User: The target is a plant bHLH transcription factor ACT-like domain-containing protein from Myrtoideae.

Target sequence: MANNTHRIRKKLANNTHRIRKRFALRRRKLQILQILANSKSVRKSSLVSDYLTNICKLKLKLEAIRREYSNLIAVKKRCLLLLENMREPKVKVQKIGDKFEVKVECERREDGLVSILEVLEEMGLDVLQATVSCDHFFSMEALVVAQDQALEASDVAQAILKAIEKQVGEDLVT

Starting nanobody: DVQLQASGGGSVQAGGSLRLSCVASQNVLSGGYAGWYRQVPGSQRERVALIIRDYISYAGSVEGRFTISRDNAKNSIYLQMNNLKPEDSAVYYCRANRGGSYWGQGTQVTVSS

The predicted pose of the binder on its target:
């Protein structure tokens, strides 16, 4: 009788310890939820509804932020590609009778206009009209006349382009 | 009072070579526009080669056969003409365009079949 009583007591003690451990963990979870509710007189059903509502709002905000981040990354990539394209100078020249219509687009540079005007002077081209813009990049549209008619539009365009490209390479080194 | 003196012309057989020289009396070949032109009687002068700073251009008919060069120290430009053809026969003129348009007197090139 004494040995059976001792064995039964030991089994009950072990099971009681396991049951108490599980209830203690559950009580802690409930206590944490009640502390988060840490409001004046809020009922448990109203607290759970507000908590679930806030989780849904946070999830919606997170998803919106993720979309906005993805959109900003895509915009950044497009902007970088546009900046890369703006670094390449574009020169178009068309011969119109004894005149040339010159259109230049390139990166903004402090001495960019001077370099183009020097090349035109060296080719014996007189500038009749010019429009210059330096908003986002350098843009020039000019009407020029040759001192003689030996020049072709392709020569004018390539000479200007080469002068711009040499200047860009020089700045990257310095 | 700028004078351009062109020289180096002559007669050669087809496939031969000539080197033309142009020397200026003043410094008009070291900057700006310089080049070589040619004229066949009864035709307008046509551009053969030009040099503008670092830009060099050739007429399509001579590309790969002719080479323009500039010697700033000697106030000179040159035209190396290789693999000459009968249709290259002409009077060759040098030109400079610095402070005005200046032409050399020309040098005759004759290429026989």
């Amino acid at each position: 009788m004494a040995n059976n009583t001792h064995r039964i007591r030991k089994k009950l003690a072990n099971n009681t310890h396991r049951i108490r451990k599980r209830f203690a963990l559950r009580r802690r979870k409930l206590q944490i939820l009640q502390i988060l509710a840490n409001s004046k007189s809020v009922r448990k059903s109203s607290l759970v509804s507000d908590y679930l509502t806030n989780i849904c709002k946070l999830k919606l905000k997170l998803e919106a932020i993720r979309r906005e981040y993805s959109n900003l990354i895509a915009v950044k990539k497009r902007c970088l590609l546009l900046l890369e394209n703006m670094r390449e100078p574009k020169v178009k020249v068309q011969k119109i009778g004894d005149k040339f219509e010159v259109k230049v687009e390139c990166e903004r540079r402090e001495d960019g206009l001077v370099s183009i005007l020097e090349v035109l002077e060296e080719m014996g081209l007189d500038v009749l009209q010019a429009t210059v813009s330096c908003d986002h990049f350098f843009s020039m549209e000019a009407l020029v006349v040759a001192q003689d008619q030996a020049l072709e539009a392709s020569d004018v365009a390539q000479a200007i382009l080469k002068a711009i490209e040499k200047q860009v390479g020089e700045d990257l080194v310095t | 009072d700028v004078q351009l003196q062109a020289s180096g012309g002559g007669s050669v057989q087809a496939g031969g070579s000539l080197r033309l020289s142009c020397v200026a009396s003043q410094n008009v070949l070291s900057g700006g526009y310089a080049g070589w032109y040619r004229q066949v009687p009864g035709s307008q002068r046509e551009r053969v080669a030009l040099i503008i700073r670092d830009y060099i251009s050739y007429a399509g008919s001579v590309e790969g056969r002719f080479t323009i060069s500039r010697d700033n120290a000697k106030n000179s430009i040159y035209l190396q003409m290789n693999n000459l053809k009968p249709e290259d026969s002409a009077v060759y003129y040098c030109r400079a365009n610095r402070g005005g348009s200046y032409w050399g007197q020309g040098t005759q090139v004759t290429v026989s079949s």

Expert: Every structure and binding outcome here comes from computation rather than experiment.

User: True or false: mutating the binder's arginine 53 to tryptophan and serine 57 to glycine would improve predicted binding.

Expert: False, it is predicted to underperform. In CDR2, Arg53 forms salt bridges with target Glu118 and Glu122, while Ser57 only grazes target Asp155. The variant has no reliable pose. Losing the positive charge may hurt, but neither mutation is tested alone.

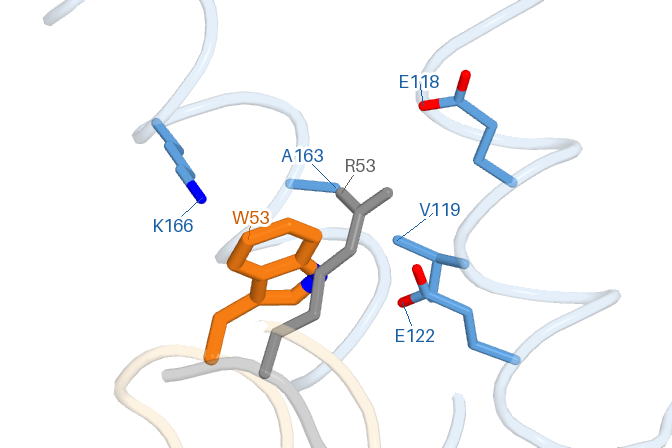
Arginine 53 to tryptophan near target Glu118 and Glu122, with the old side chain gray, the new one orange and target residues blue. The close-ups each come from a single predicted structure, whose polar contacts are dashed; the text goes by what most predictions agree on, which may be fewer bonds.

User: Would binding be better or worse after isoleucine 52 to valine, arginine 53 to lysine, aspartate 54 to glutamate and serine 57 to leucine?

Expert: Better, by prediction, so this becomes the parent sequence. In a shifted pose, Leu57 lies against target Asp155, Gln158, Ala159 and Lys162, helical surface that serine hardly reaches. Lys53 and Glu54 keep salt bridges to target Glu118 and Lys166 respectively, and Val52 still meets target Met123. The added packing plausibly helps, though the mutations share the credit.

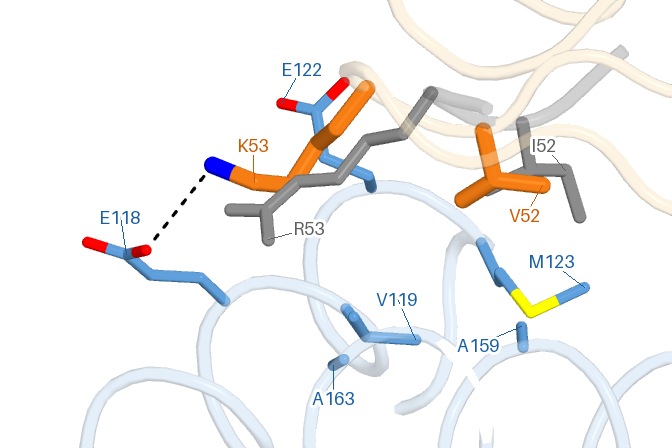
Arginine 53 to lysine and isoleucine 52 to valine, near target Glu118, Glu122 and Met123.

User: Claim: asparagine 97 to phenylalanine leaves binding about equal. True or false?

Expert: False; the variant is predicted to bind better and is carried forward. This CDR3 position trades a hydrogen bond to target Asp148 for packing against Gly124, Gln147 and Asp148. Covering that target surface with a ring seems worth more than the polar contact.

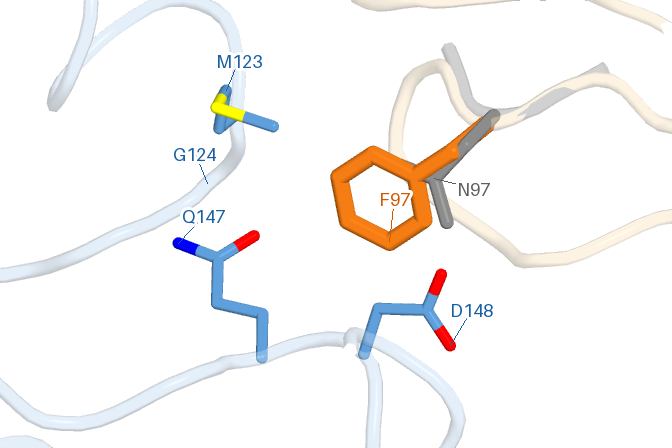
Asparagine 97 to phenylalanine, near target Gly124, Gln147 and Asp148.

User: Do glycine 32 to tyrosine, tyrosine 55 to phenylalanine, isoleucine 56 to leucine and serine 101 to valine strengthen or weaken the complex?

Expert: They greatly weaken the modelled complex. Tyr32 keeps the backbone hydrogen bond to target Glu122, Leu56 stays peripheral, and Val101 gains packing with target Asp148. Phe55 exchanges target Val119 for Lys166, and Leu57 loses target Asp155. These modest changes do not clearly explain the drop.

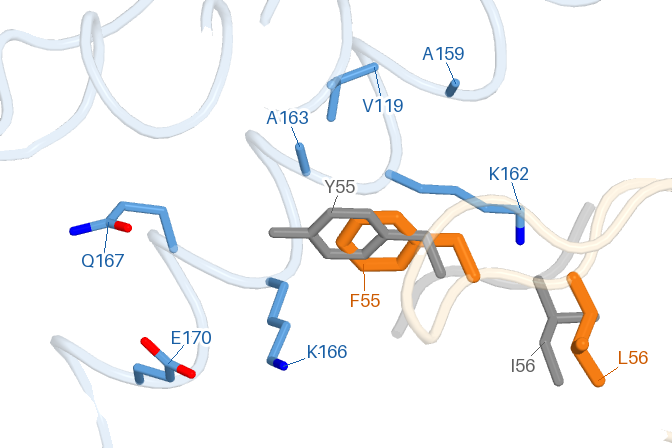
Tyrosine 55 to phenylalanine and isoleucine 56 to leucine, near target Lys162, Ala163 and Lys166.

User: True or false: glycine 32 to serine with serine 101 to tryptophan would outperform the parent sequence.

Expert: False, predicted binding is far worse. In the parent sequence, Gly32's backbone bonds to target Glu122 and Ser101 skims target Asp148. The variant cannot be placed reliably, so crowding by tryptophan is only a guess.

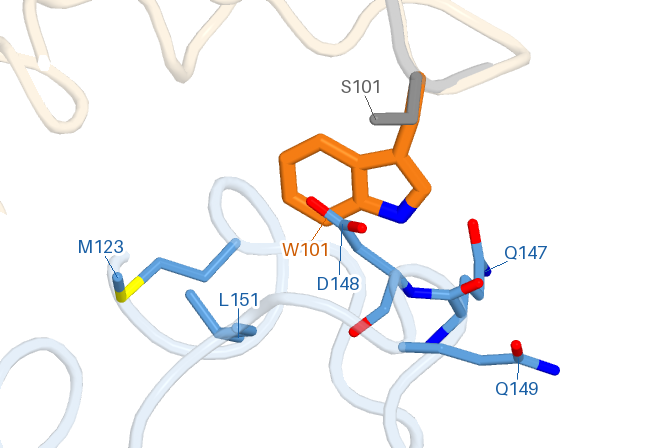
Serine 101 to tryptophan, overlaid on the earlier pose near target Gln147 and Asp148.

User: Would binding be better or worse after glycine 32 to serine and serine 101 to tyrosine?

Expert: Worse, the prediction suggests. Ser32 preserves the backbone bond, while Tyr101 packs against target Gln147 and Asp148 and hydrogen-bonds to Gln147's backbone. These added contacts leave the decline unexplained.

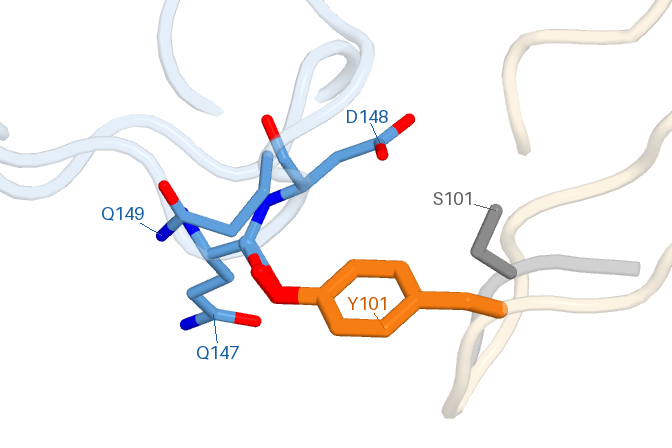
Serine 101 to tyrosine, near target Gln147, Asp148 and Gln149.

User: Claim: the glycine 32 to asparagine variant and the parent sequence bind about equally. True or false?

Expert: False; it is expected to bind far worse. In CDR1, Asn32 keeps the backbone bond to target Glu122 and adds packing there. Binder Tyr37 gains a hydrogen bond to target Asp155, while Leu57 loses touch with it. No clear cause emerges.

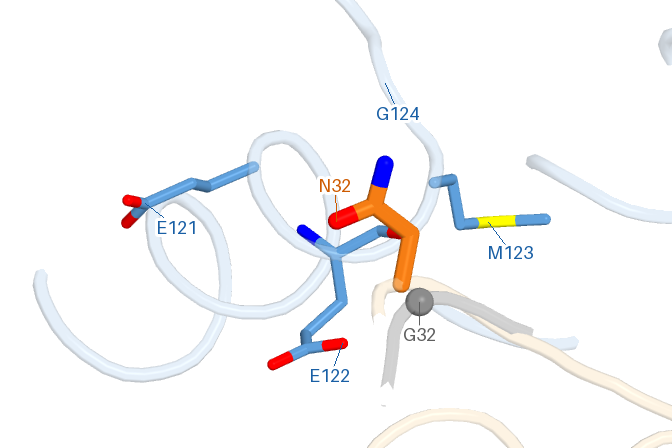
Glycine 32 to asparagine, near target Glu122 and Met123.

User: Do tyrosine 33 to phenylalanine and glutamate 54 to tyrosine strengthen or weaken the complex?

Expert: They weaken it sharply in the prediction, leaving no dependable pose. Binder Tyr33 rests on target Met123 and Leu151 and hydrogen-bonds to Asp148, whereas Glu54 has no lasting contact in the current parent sequence. That makes the missing Tyr33 hydroxyl a suspect, though an unproven one.

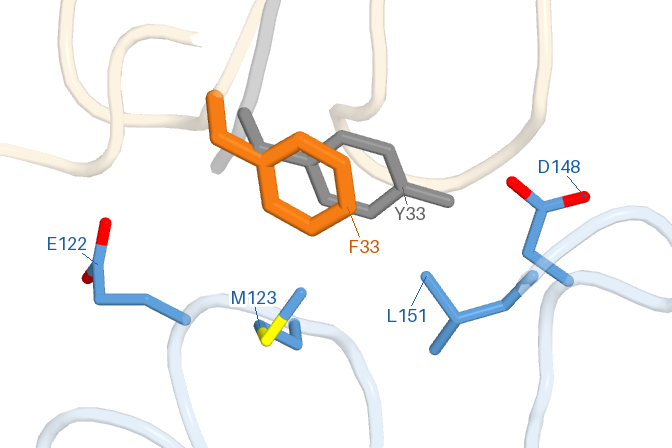
Tyrosine 33 to phenylalanine, overlaid on the earlier pose near target Met123, Asp148 and Leu151.

User: True or false: combining tyrosine 33 to serine, valine 52 to isoleucine, tyrosine 58 to phenylalanine and phenylalanine 97 to valine would beat the parent sequence.

Expert: False, it is predicted to fall far short, with no trustworthy pose. The mutations at Val52, on target Met123, and Tyr58, skirting target Gln158, are conservative. Removing the Tyr33 and Phe97 rings around target Asp148 seems the likelier cost.

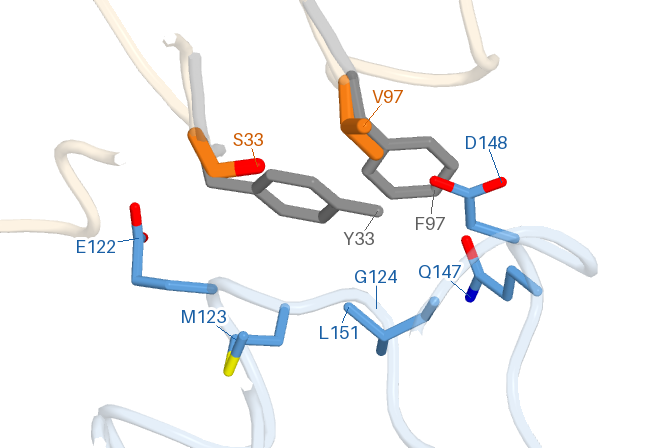
Phenylalanine 97 to valine and tyrosine 33 to serine, overlaid on the earlier pose near target Met123, Gln147 and Asp148.

User: Would binding be better or worse after leucine 29 to phenylalanine and isoleucine 56 to alanine?

Expert: Better, as modelled, and both join the parent sequence. Before and after, position 29 has no stable contact and position 56 only brushes target Lys162, so the effect may be indirect. The pose shifts: Tyr33 gains packing with target Asp148 and Lys53 with target Val119, while binder Arg47 loses a hydrogen bond to target Gln158.

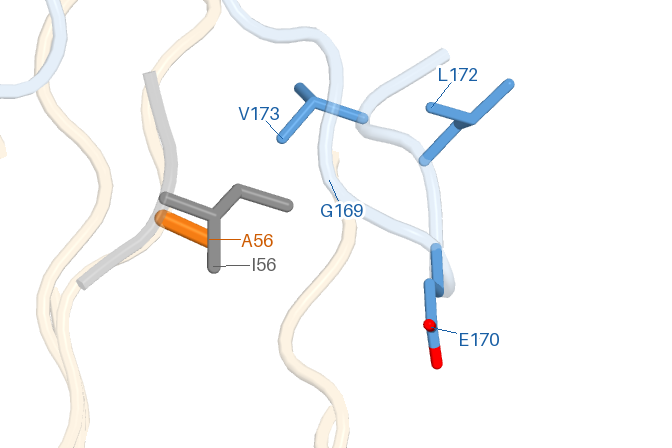
Isoleucine 56 to alanine, with target Glu170, Leu172 and Val173.

User: Claim: leucine 57 to valine with phenylalanine 97 to asparagine leaves binding about equal. True or false?

Expert: False; computed binding is worse. Val57 keeps target Gln158 and Ala159 but loses Lys162, and Asn97 gives up the ring's packing against target Gln147 and Asp148. Both smaller side chains probably cover too little surface.

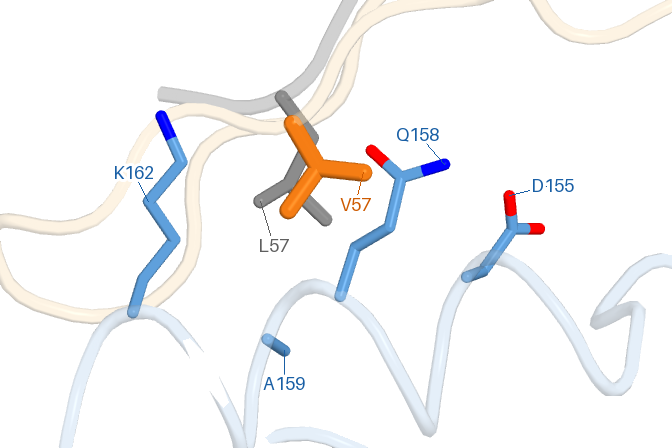
Leucine 57 to valine, near target Gln158, Ala159 and Lys162.

User: Do tyrosine 33 to arginine and phenylalanine 97 to histidine strengthen or weaken the complex?

Expert: They severely weaken the predicted complex, which adopts a different pose. Position 33 leaves target Met123, Asp148 and Leu151 for a salt bridge with Glu84, close to the target's like-charged Arg87. His97 finds no steady partner. The original site apparently prefers the less polar pair.

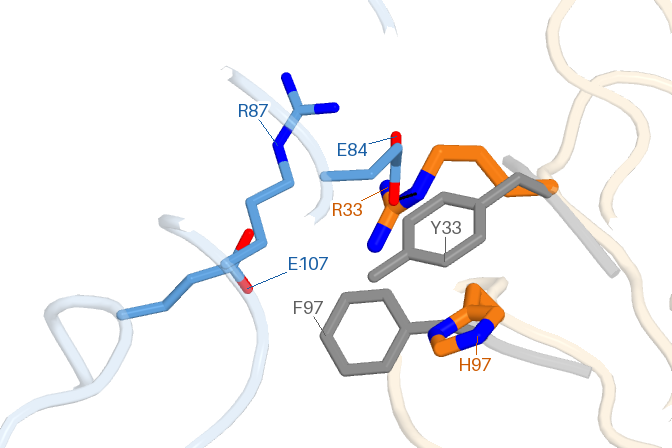
Tyrosine 33 to arginine and phenylalanine 97 to histidine, with the old binder overlaid on the new pose and target Glu84, Arg87 and Glu107 shown.

User: True or false: leucine 57 to serine would outperform the parent sequence.

Expert: False, it is expected to underperform. Ser57 retains target Gln158 but loses Ala159 and Lys162. This lone mutation supports the idea that leucine's nonpolar bulk helps along the helix.

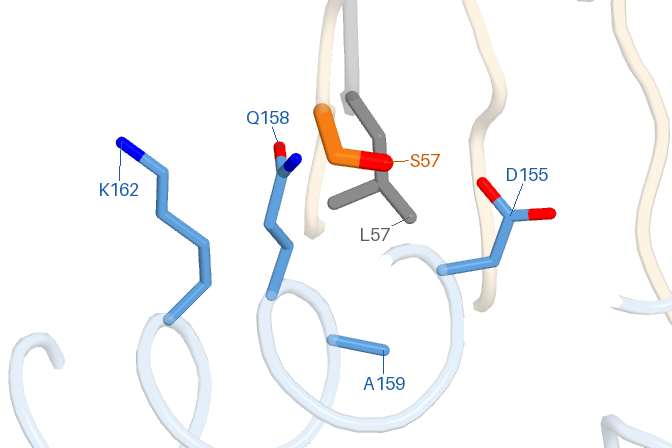
Leucine 57 to serine, near target Gln158, Ala159 and Lys162.

User: Would binding be better or worse after glycine 31 to proline?

Expert: Neither, it is predicted to be similar, and the parent sequence stays. Either residue scarcely reaches target Glu122, which may explain the tolerance.

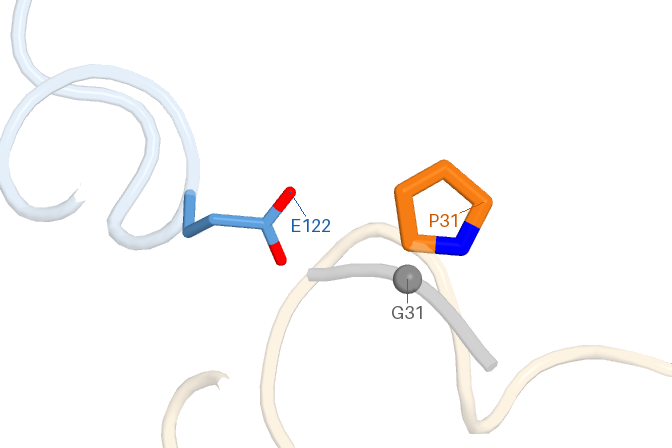
Glycine 31 to proline, near target Glu122.

User: Claim: glycine 32 to asparagine with arginine 98 to lysine leaves binding about equal. True or false?

Expert: False; predicted binding improves, and both are kept. Asn32 loses the backbone bond to target Glu122, but binder Lys53 gains one, and Tyr33 and Val52 now pack against that glutamate. Position 98 has no steady contact either way. Asn32 alone fares far worse in an earlier parent sequence, so its effect seems to depend on Lys98, the intervening Phe29 and Ala56, or both.

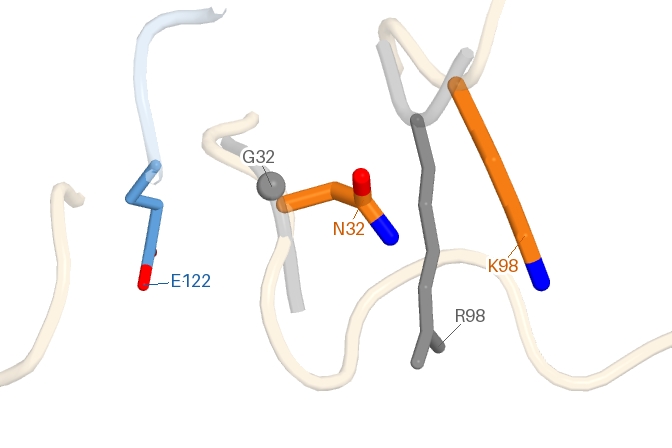
Glycine 32 to asparagine and arginine 98 to lysine, with target Glu122.

User: Do glycine 31 to histidine and glycine 100 to arginine strengthen or weaken the complex?

Expert: Neither, by prediction, so they are not kept. Like the glycines, His31 only grazes target Glu122 and Arg100 has no stable partner.

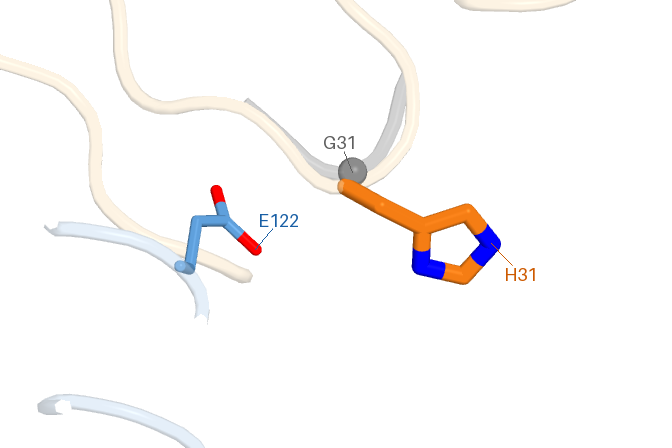
Glycine 31 to histidine, near target Glu122.

User: Which design is best overall?

Expert: The one carrying Phe29, Asn32, Val52, Lys53, Glu54, Ala56, Leu57, Phe97 and Lys98. It is predicted to bind far better than the start, with moderate confidence in its interface.

Final sequence: DVQLQASGGGSVQAGGSLRLSCVASQNVFSGNYAGWYRQVPGSQRERVALIVKEYALYAGSVEGRFTISRDNAKNSIYLQMNNLKPEDSAVYYCRAFKGGSYWGQGTQVTVSS

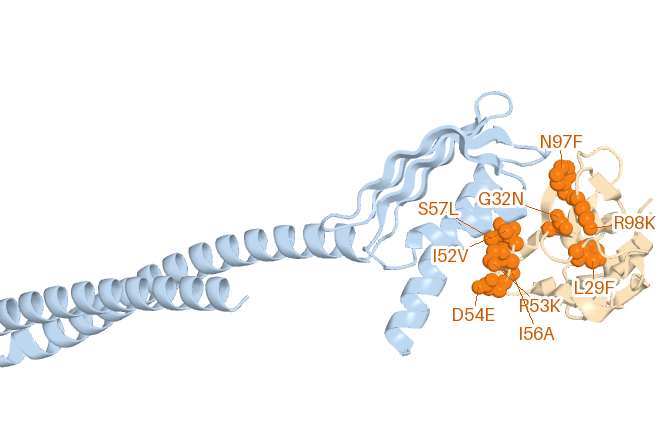
The final complex, with the target pale blue, the binder pale orange and side chains that differ from the start as orange spheres.

User: What does this target want from a binder?

Expert: The predictions favor nonpolar packing flanked by positive charges. Binder Tyr33 offers a ring to target Met123 and Leu151 and a hydrogen bond to Asp148. An aromatic at 97 covers target Gln147 and Asp148, and leucine at 57 lies along the target helix from Asp155 to Lys162; single mutations support both. Binder Val52 and Tyr55 add packing around target Val119. Binder Lys53, Arg70, Arg95 and Arg47 pair with target Glu118, Glu122, Asp148 and Asp155, respectively.

The predictions disfavor shrinking 57 or 97 and, from combined mutations only, replacing Tyr33, removing the charge at 53 or enlarging 101. Position 31 appears tolerant, whereas mutating 32 is risky and depends on the surrounding sequence.